# Mutating a nanobody against a pentapeptide repeat-containing protein

A phenylalanine near the N terminus of the target, a pentapeptide repeat-containing protein, is the landmark of this site: the nanobody's framework and all three of its CDR loops converge on it. Every structure and outcome here comes from computation, with no assay behind it.

Target: MDFTFEHCALQLSSFRTLNLKKTRFLNCKLNEVDFTKTDLTASVFEKCDLEGATFEHTILEKVDFTTAFNFNIDPEINRLKNAAFTLKELPKLLRKYQLQIKD

Starting nanobody: EVQLVESGGGLVQPGGSLRLSCAASGGTFSTGAMGWFRQAPGKEREFVAAIDLGNGGTAYADSVKGRFTISADNSKNTAYLQMNSLKPEDTAVYYCAKSNDRRTNDWGQGTLVTVSS

Numbering runs sequentially along each chain, without an antibody scheme. In the starting model, binder Ala33, Phe37, Ala50, Ala97, Ser99 and Asn105 surround that landmark, target Phe3. The starting nanobody is the first working design.

## Mutant 1: A59W

Variant A59W, modelled against the target, shows a loss in predicted affinity. Binder Ala59, in CDR2, rests against target Phe15. With tryptophan there, the complex has no reliable pose, perhaps because an indole cannot fit where a methyl group sat. Alanine stays.

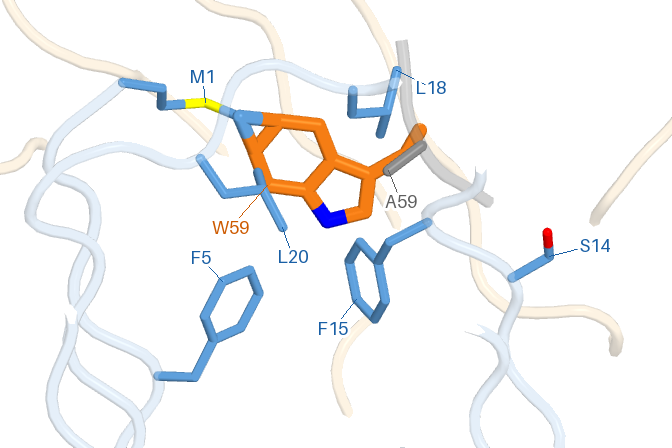
A59W, with the old side chain gray, the new one orange, and target residues including Phe5, Phe15 and Leu18 blue. Only one of the repeated predictions is pictured each time, with dashes for its possible hydrogen bonds; only those that persist from model to model count as bonds in the text.

## Mutant 2: S99I

If S99I is introduced, binding is predicted to weaken. Binder Ser99, in CDR3, hydrogen-bonds to target Asp2 and lies against both Asp2 and Phe3. Isoleucine removes the hydroxyl and adds a branched hydrocarbon. Either change could matter, but the mutant's placement is too uncertain to tell.

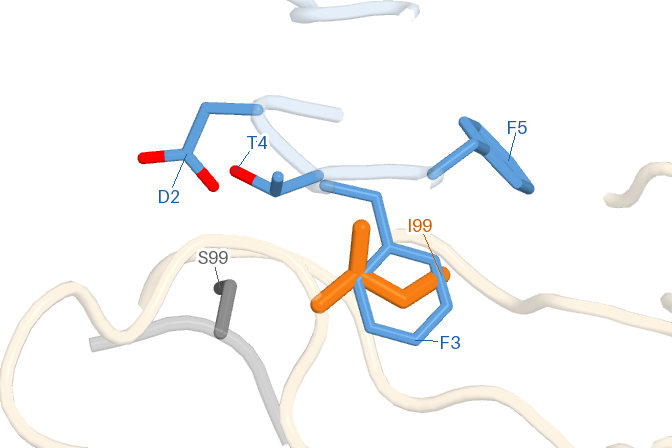
S99I laid onto the working design's pose, beside target Asp2, Phe3, Thr4 and Phe5.

## Mutant 3: S99Y

Were the binder to take on S99Y, the expected result would be a loss of binding. Tyrosine has a hydroxyl, but carries it on a large ring, and no dependable complex emerges. Room beside target Asp2 and Phe3 may be limited. The working design keeps serine.

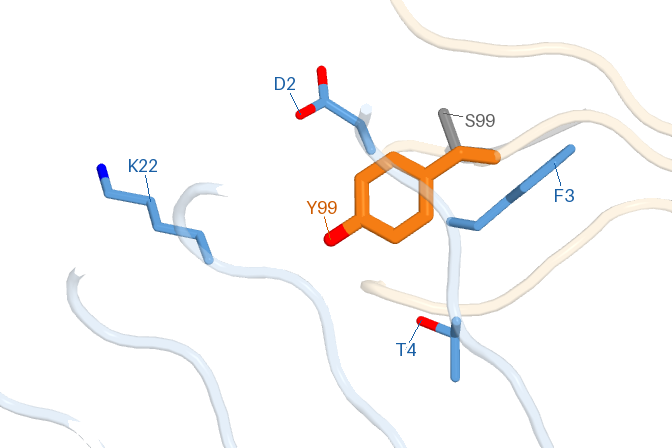
S99Y with target Asp2, Phe3, Thr4 and Lys22.

## Mutant 4: D52V

Variant D52V comes out with lower computed affinity. Binder Asp52, in CDR2, touches target Met1 and hydrogen-bonds to its backbone. Valine's side chain cannot make that bond, a plausible cost, though the mutant's own contacts are unresolved. Aspartate stays.

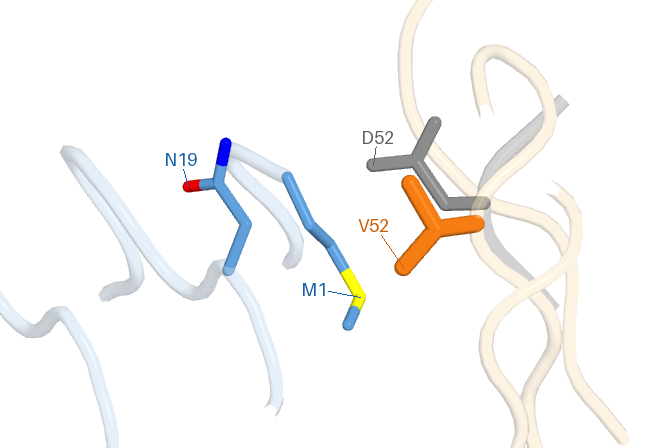
D52V with target Met1 and Asn19.

## Mutant 5: N105R

If N105R enters the binder, predicted binding weakens. Binder Asn105, in CDR3, sits against target Phe3 and Thr4 and hydrogen-bonds to the Thr4 backbone. The mutant finds no convincing pose and is dropped. Arginine may be too long to stand in for the short amide.

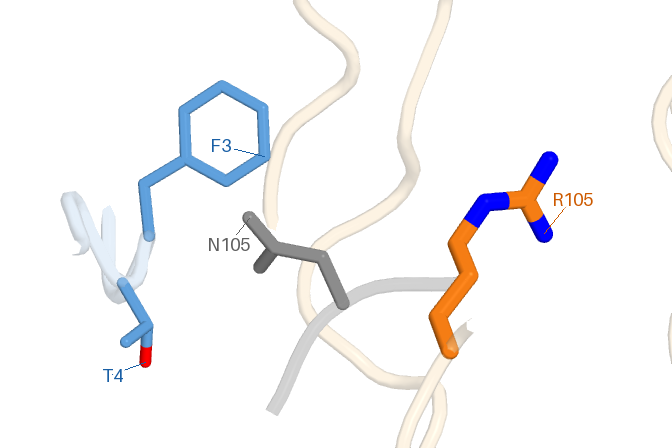
N105R superimposed on the working design's pose, near target Phe3 and Thr4.

## Mutant 6: T104G

Were the binder to adopt T104G, the predicted result would be improved binding. Binder Thr104, in CDR3, only grazes target Thr4, as does the glycine, so the contacts do not explain the gain. Extra backbone freedom might help the loop settle. T104G joins the working design.

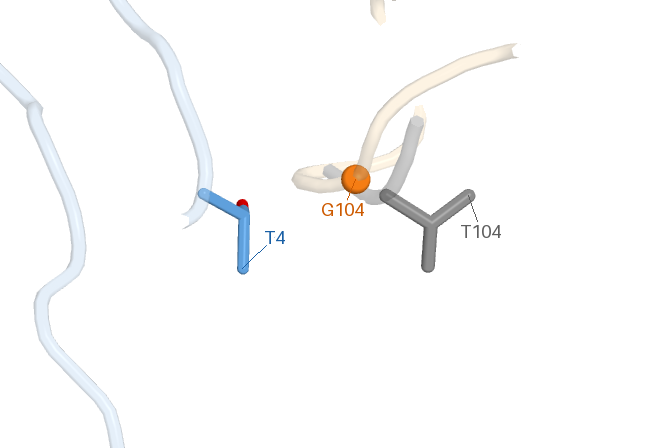
T104G beside target Thr4.

## Mutant 7: N105L

Variant N105L shows a large loss in predicted affinity against the new working design. Leucine is about the size of asparagine but lacks the amide that bonds to the backbone of target Thr4. The complex becomes uncertain, suggesting that filling the space is not enough. Asparagine stays.

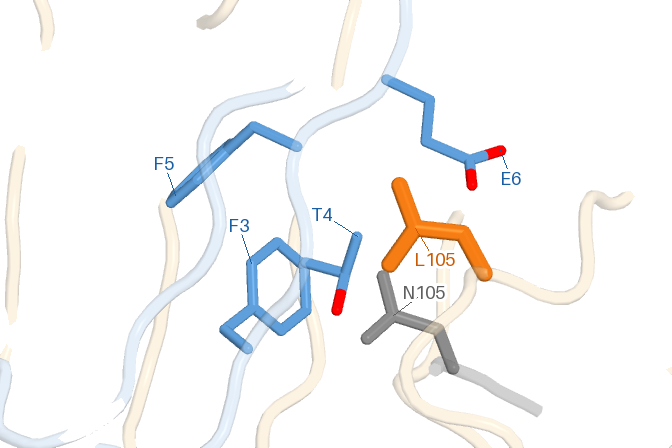
N105L with target Phe3, Thr4, Phe5 and Glu6.

## Mutant 8: S99L

If S99L is introduced, binding is expected to weaken sharply. In the working design, Ser99 still bonds to target Asp2 and touches Phe3. Leucine yields no trustworthy pose and is set aside. Like isoleucine and tyrosine, it probably crowds this spot.

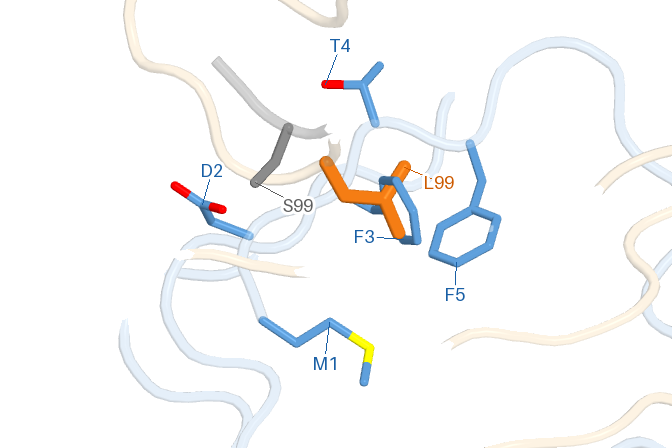
S99L laid onto the working design's pose, along target Met1 through Phe5.

## Mutant 9: A97Y

Were the binder to take on A97Y, much of its predicted binding would be lost. Binder Ala97, at the base of CDR3, meets target Phe3 with just a methyl group. The mutant cannot be placed reliably, possibly because tyrosine claims the space that the target's ring needs. Alanine stays.

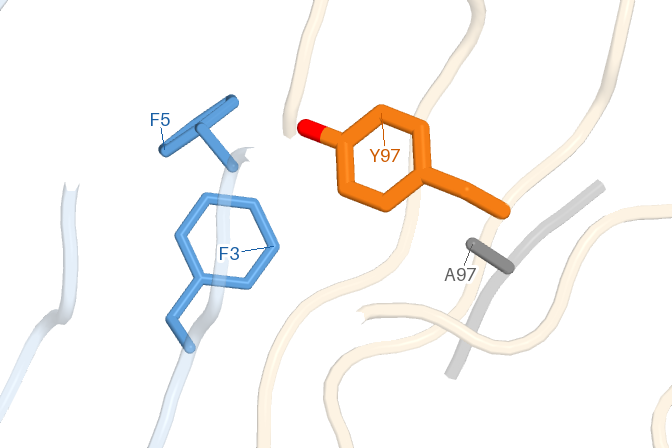
A97Y with target Phe3 and Phe5.

## Mutant 10: A59S

Variant A59S registers a drop in computed affinity. Serine adds little bulk but puts a polar hydroxyl where alanine met target Phe15, and the pose is left in doubt. Taken with tryptophan, this suggests the position needs to be both small and nonpolar. The mutation is dropped.

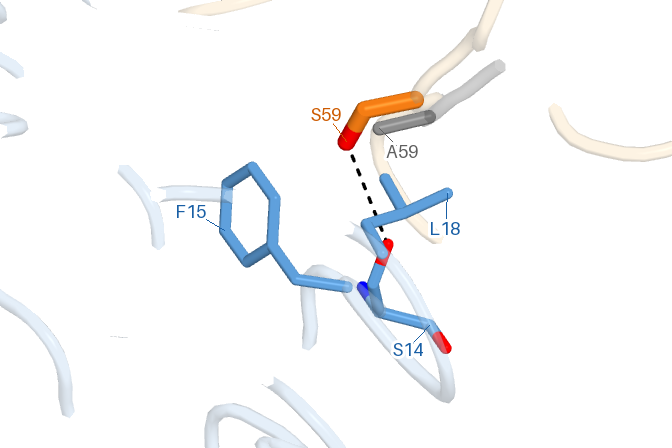
A59S with target Ser14, Phe15 and Leu18.

## Mutant 11: T58I

If T58I is introduced, binding is predicted to improve. Binder position 58, in CDR2, makes only glancing contact with target Leu18 before and after. Isoleucine keeps threonine's branching while shedding its polarity, but no direct contact accounts for the benefit. The working design now carries T58I and T104G.

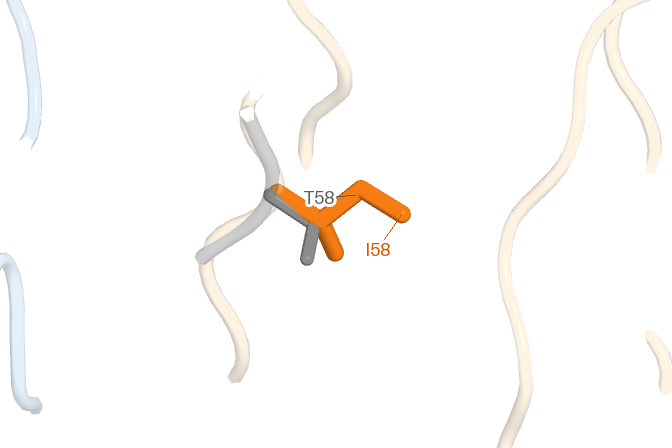
T58I, with no target residue close enough to be drawn.

## Mutant 12: N105Y

Were the binder to adopt N105Y, a large loss of binding would be expected. The working design's Asn105 touches target Phe3 and bonds to the Thr4 backbone. Tyrosine gives no credible arrangement, and its hydroxyl likely reaches too far to replace the amide. Asparagine stays.

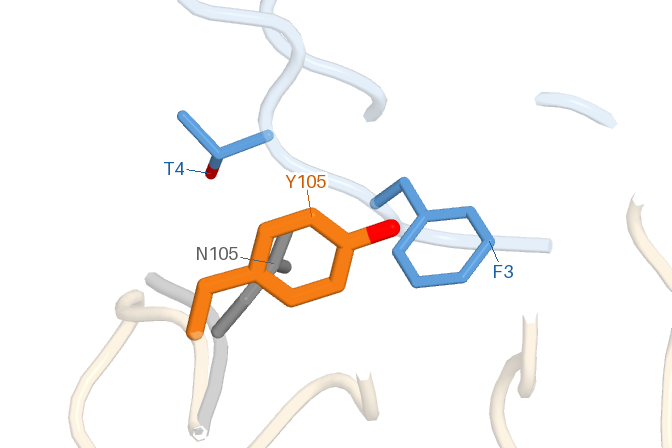
N105Y overlaid on the working design's pose, with target Phe3 and Thr4.

## Mutant 13: N105V

Variant N105V suffers a steep fall in predicted affinity. Valine is compact, but its side chain offers the backbone of target Thr4 no hydrogen bond, and the binding geometry is unresolved. As with leucine, the missing polar group is a likely cause. It is not kept.

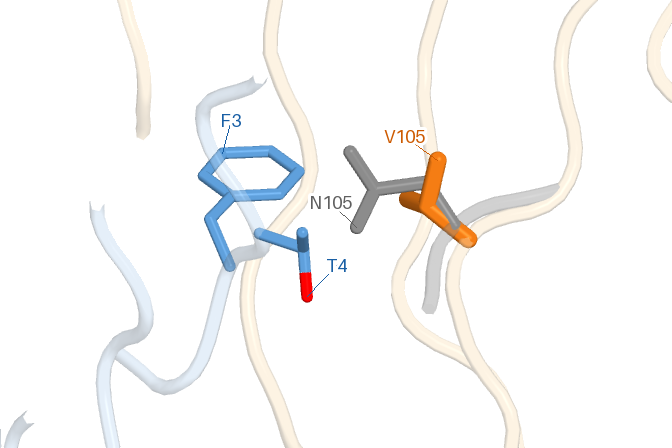
N105V placed on the working design's pose, next to target Phe3 and Thr4.

## Mutant 14: N105Q

If N105Q is introduced, modelled binding weakens. Glutamine keeps the bond to the backbone of target Thr4 and leans on that residue, but gives up contact with Phe3. Elsewhere, binder Phe47 loses target Phe15. The amide seems to preserve a pose while the extra methylene disturbs the fit, so asparagine stays.

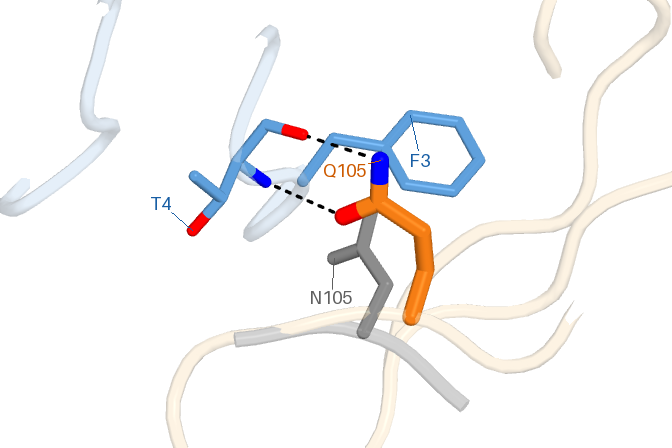
N105Q with target Phe3 and Thr4.

## Mutant 15: A59I

Were the binder to take on A59I, predicted binding would fall greatly. Isoleucine retains alanine's contact with target Phe15 and also reaches Met1 and Leu18. However, binder Glu44 loses contact with target Ala9, and binder Phe47 loses both its backbone hydrogen bond with Ala9 and its contact with Phe15. Added bulk appears to pry the framework away, outweighing the local gains. Alanine stays.

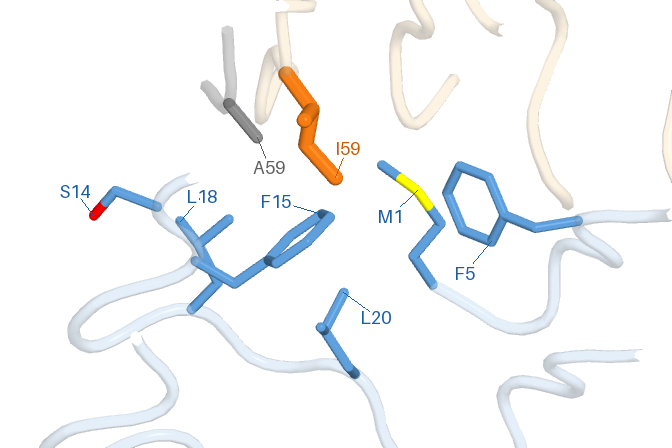
A59I among target residues including Met1, Phe15 and Leu18.

## Mutant 16: S99R

Variant S99R shows a large loss in computed affinity. Arginine could in principle pair with target Asp2, serine's hydrogen-bond partner, yet no well-defined complex forms. Size again seems the obstacle, even with a complementary charge. Serine stays.

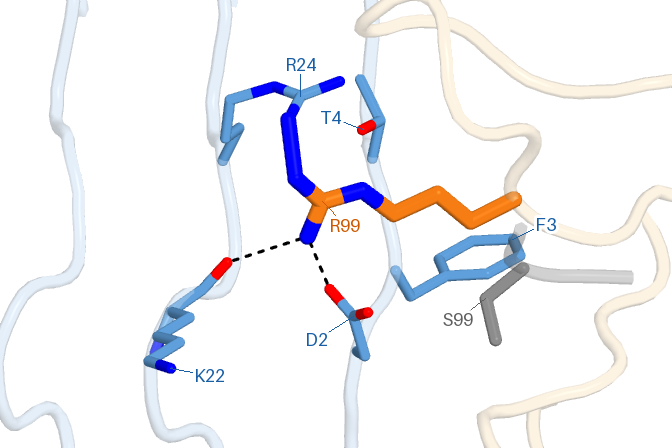
S99R with target residues including Asp2, Phe3 and Arg24.

## Mutant 17: G35S

If G35S is introduced, binding is predicted to weaken greatly. Binder Gly35, in CDR1, just brushes target Phe3, and serine leaves the pose uncertain. The absence of a side chain may be what leaves room for the target's ring. Glycine stays.

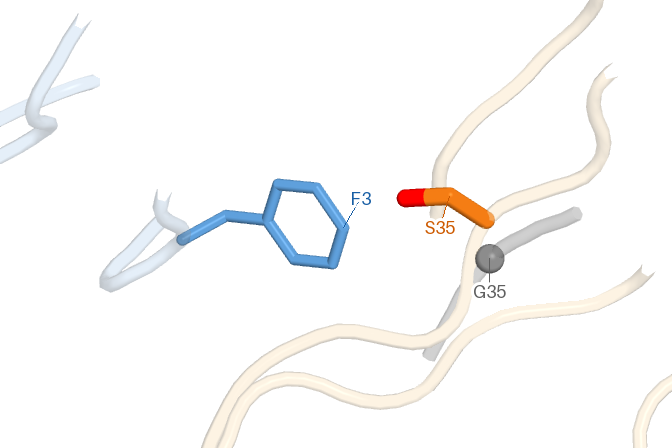
G35S beside target Phe3.

## Mutant 18: A50L

Were the binder to adopt A50L, the result would be a large improvement in predicted binding. Binder Ala50, in CDR2, touches target Met1 and Phe3, whereas leucine lies against Phe3 and Phe5. Binder Phe47 also gains contact with target Ser13.

In exchange, binder Asp52 loses its bond to the target Met1 backbone, and binder Ser99 parts from target Asp2. Burying leucine against two aromatic rings appears to outweigh those polar contacts. A50L joins the working design.

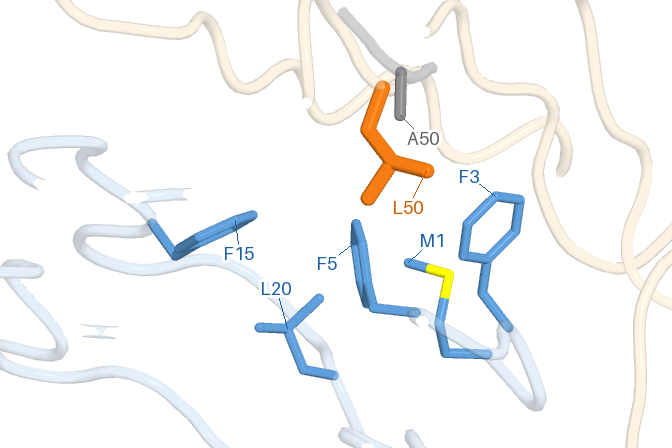
A50L among target residues including Met1, Phe3 and Phe5.

## Mutant 19: N105L

Variant N105L, now modelled alongside Leu50, shows a large loss in predicted affinity. Binder Asn105 still contacts target Phe3 and Thr4 and bonds to the Thr4 backbone, while the mutant has no reliable pose. Better packing elsewhere apparently does not make this amide dispensable.

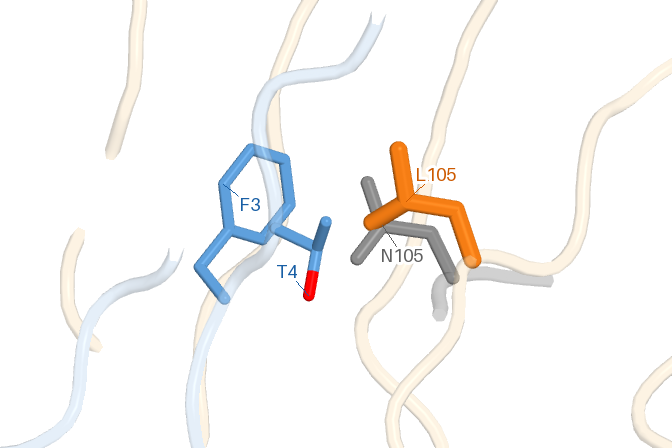
N105L with target Phe3 and Thr4.

## The resulting design

The best design combines A50L, T58I and T104G. Its predicted binding is far better than that of the starting nanobody, and its interface is modelled with confidence.

Final nanobody: EVQLVESGGGLVQPGGSLRLSCAASGGTFSTGAMGWFRQAPGKEREFVALIDLGNGGIAYADSVKGRFTISADNSKNTAYLQMNSLKPEDTAVYYCAKSNDRRGNDWGQGTLVTVSS

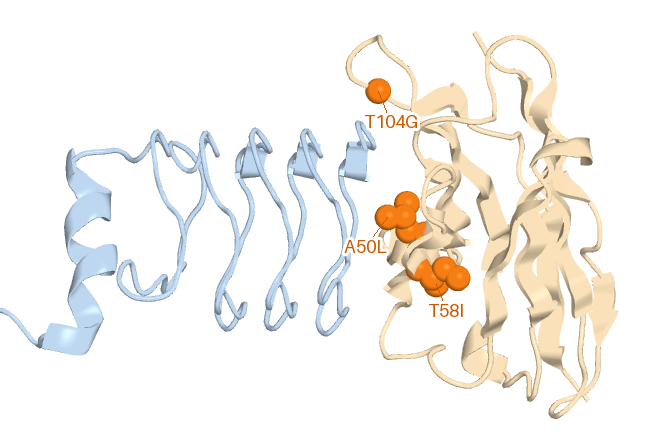
The whole final complex, with the target pale blue, the binder pale orange, and the changes A50L, T58I and T104G as orange spheres.

## What this target wants

The predictions favor a largely nonpolar cradle for target Phe3 and Phe5. Binder Phe37 and Leu50 contact both, while Phe47 covers target Phe5, Leu10 and Phe15. Alongside, binder Arg45 and Phe47 make backbone hydrogen bonds with target Ala9, and binder Glu44 forms a salt bridge with target Lys29. These framework residues are untested by mutation, so their value is inferred from contacts alone.

Added bulk is favored at binder position 50, but small residues are preferred nearby: Gly35, Ala97 and Ser99 around target Phe3, and Ala59 against target Phe15. Asn105 beats every replacement tried, probably because its short amide reaches the target Thr4 backbone while staying against Phe3. Binder Asp52 is preferred to valine, although its hydrogen bond, like that of Ser99, is absent from the final model. At the margins, binder Ile58 and Gly104 help for reasons the contacts do not reveal.

The predictions argue against enlarging binder positions 35, 59, 97 or 99, making position 59 polar, replacing Asn105, or gaining local contacts at the expense of the framework's fit.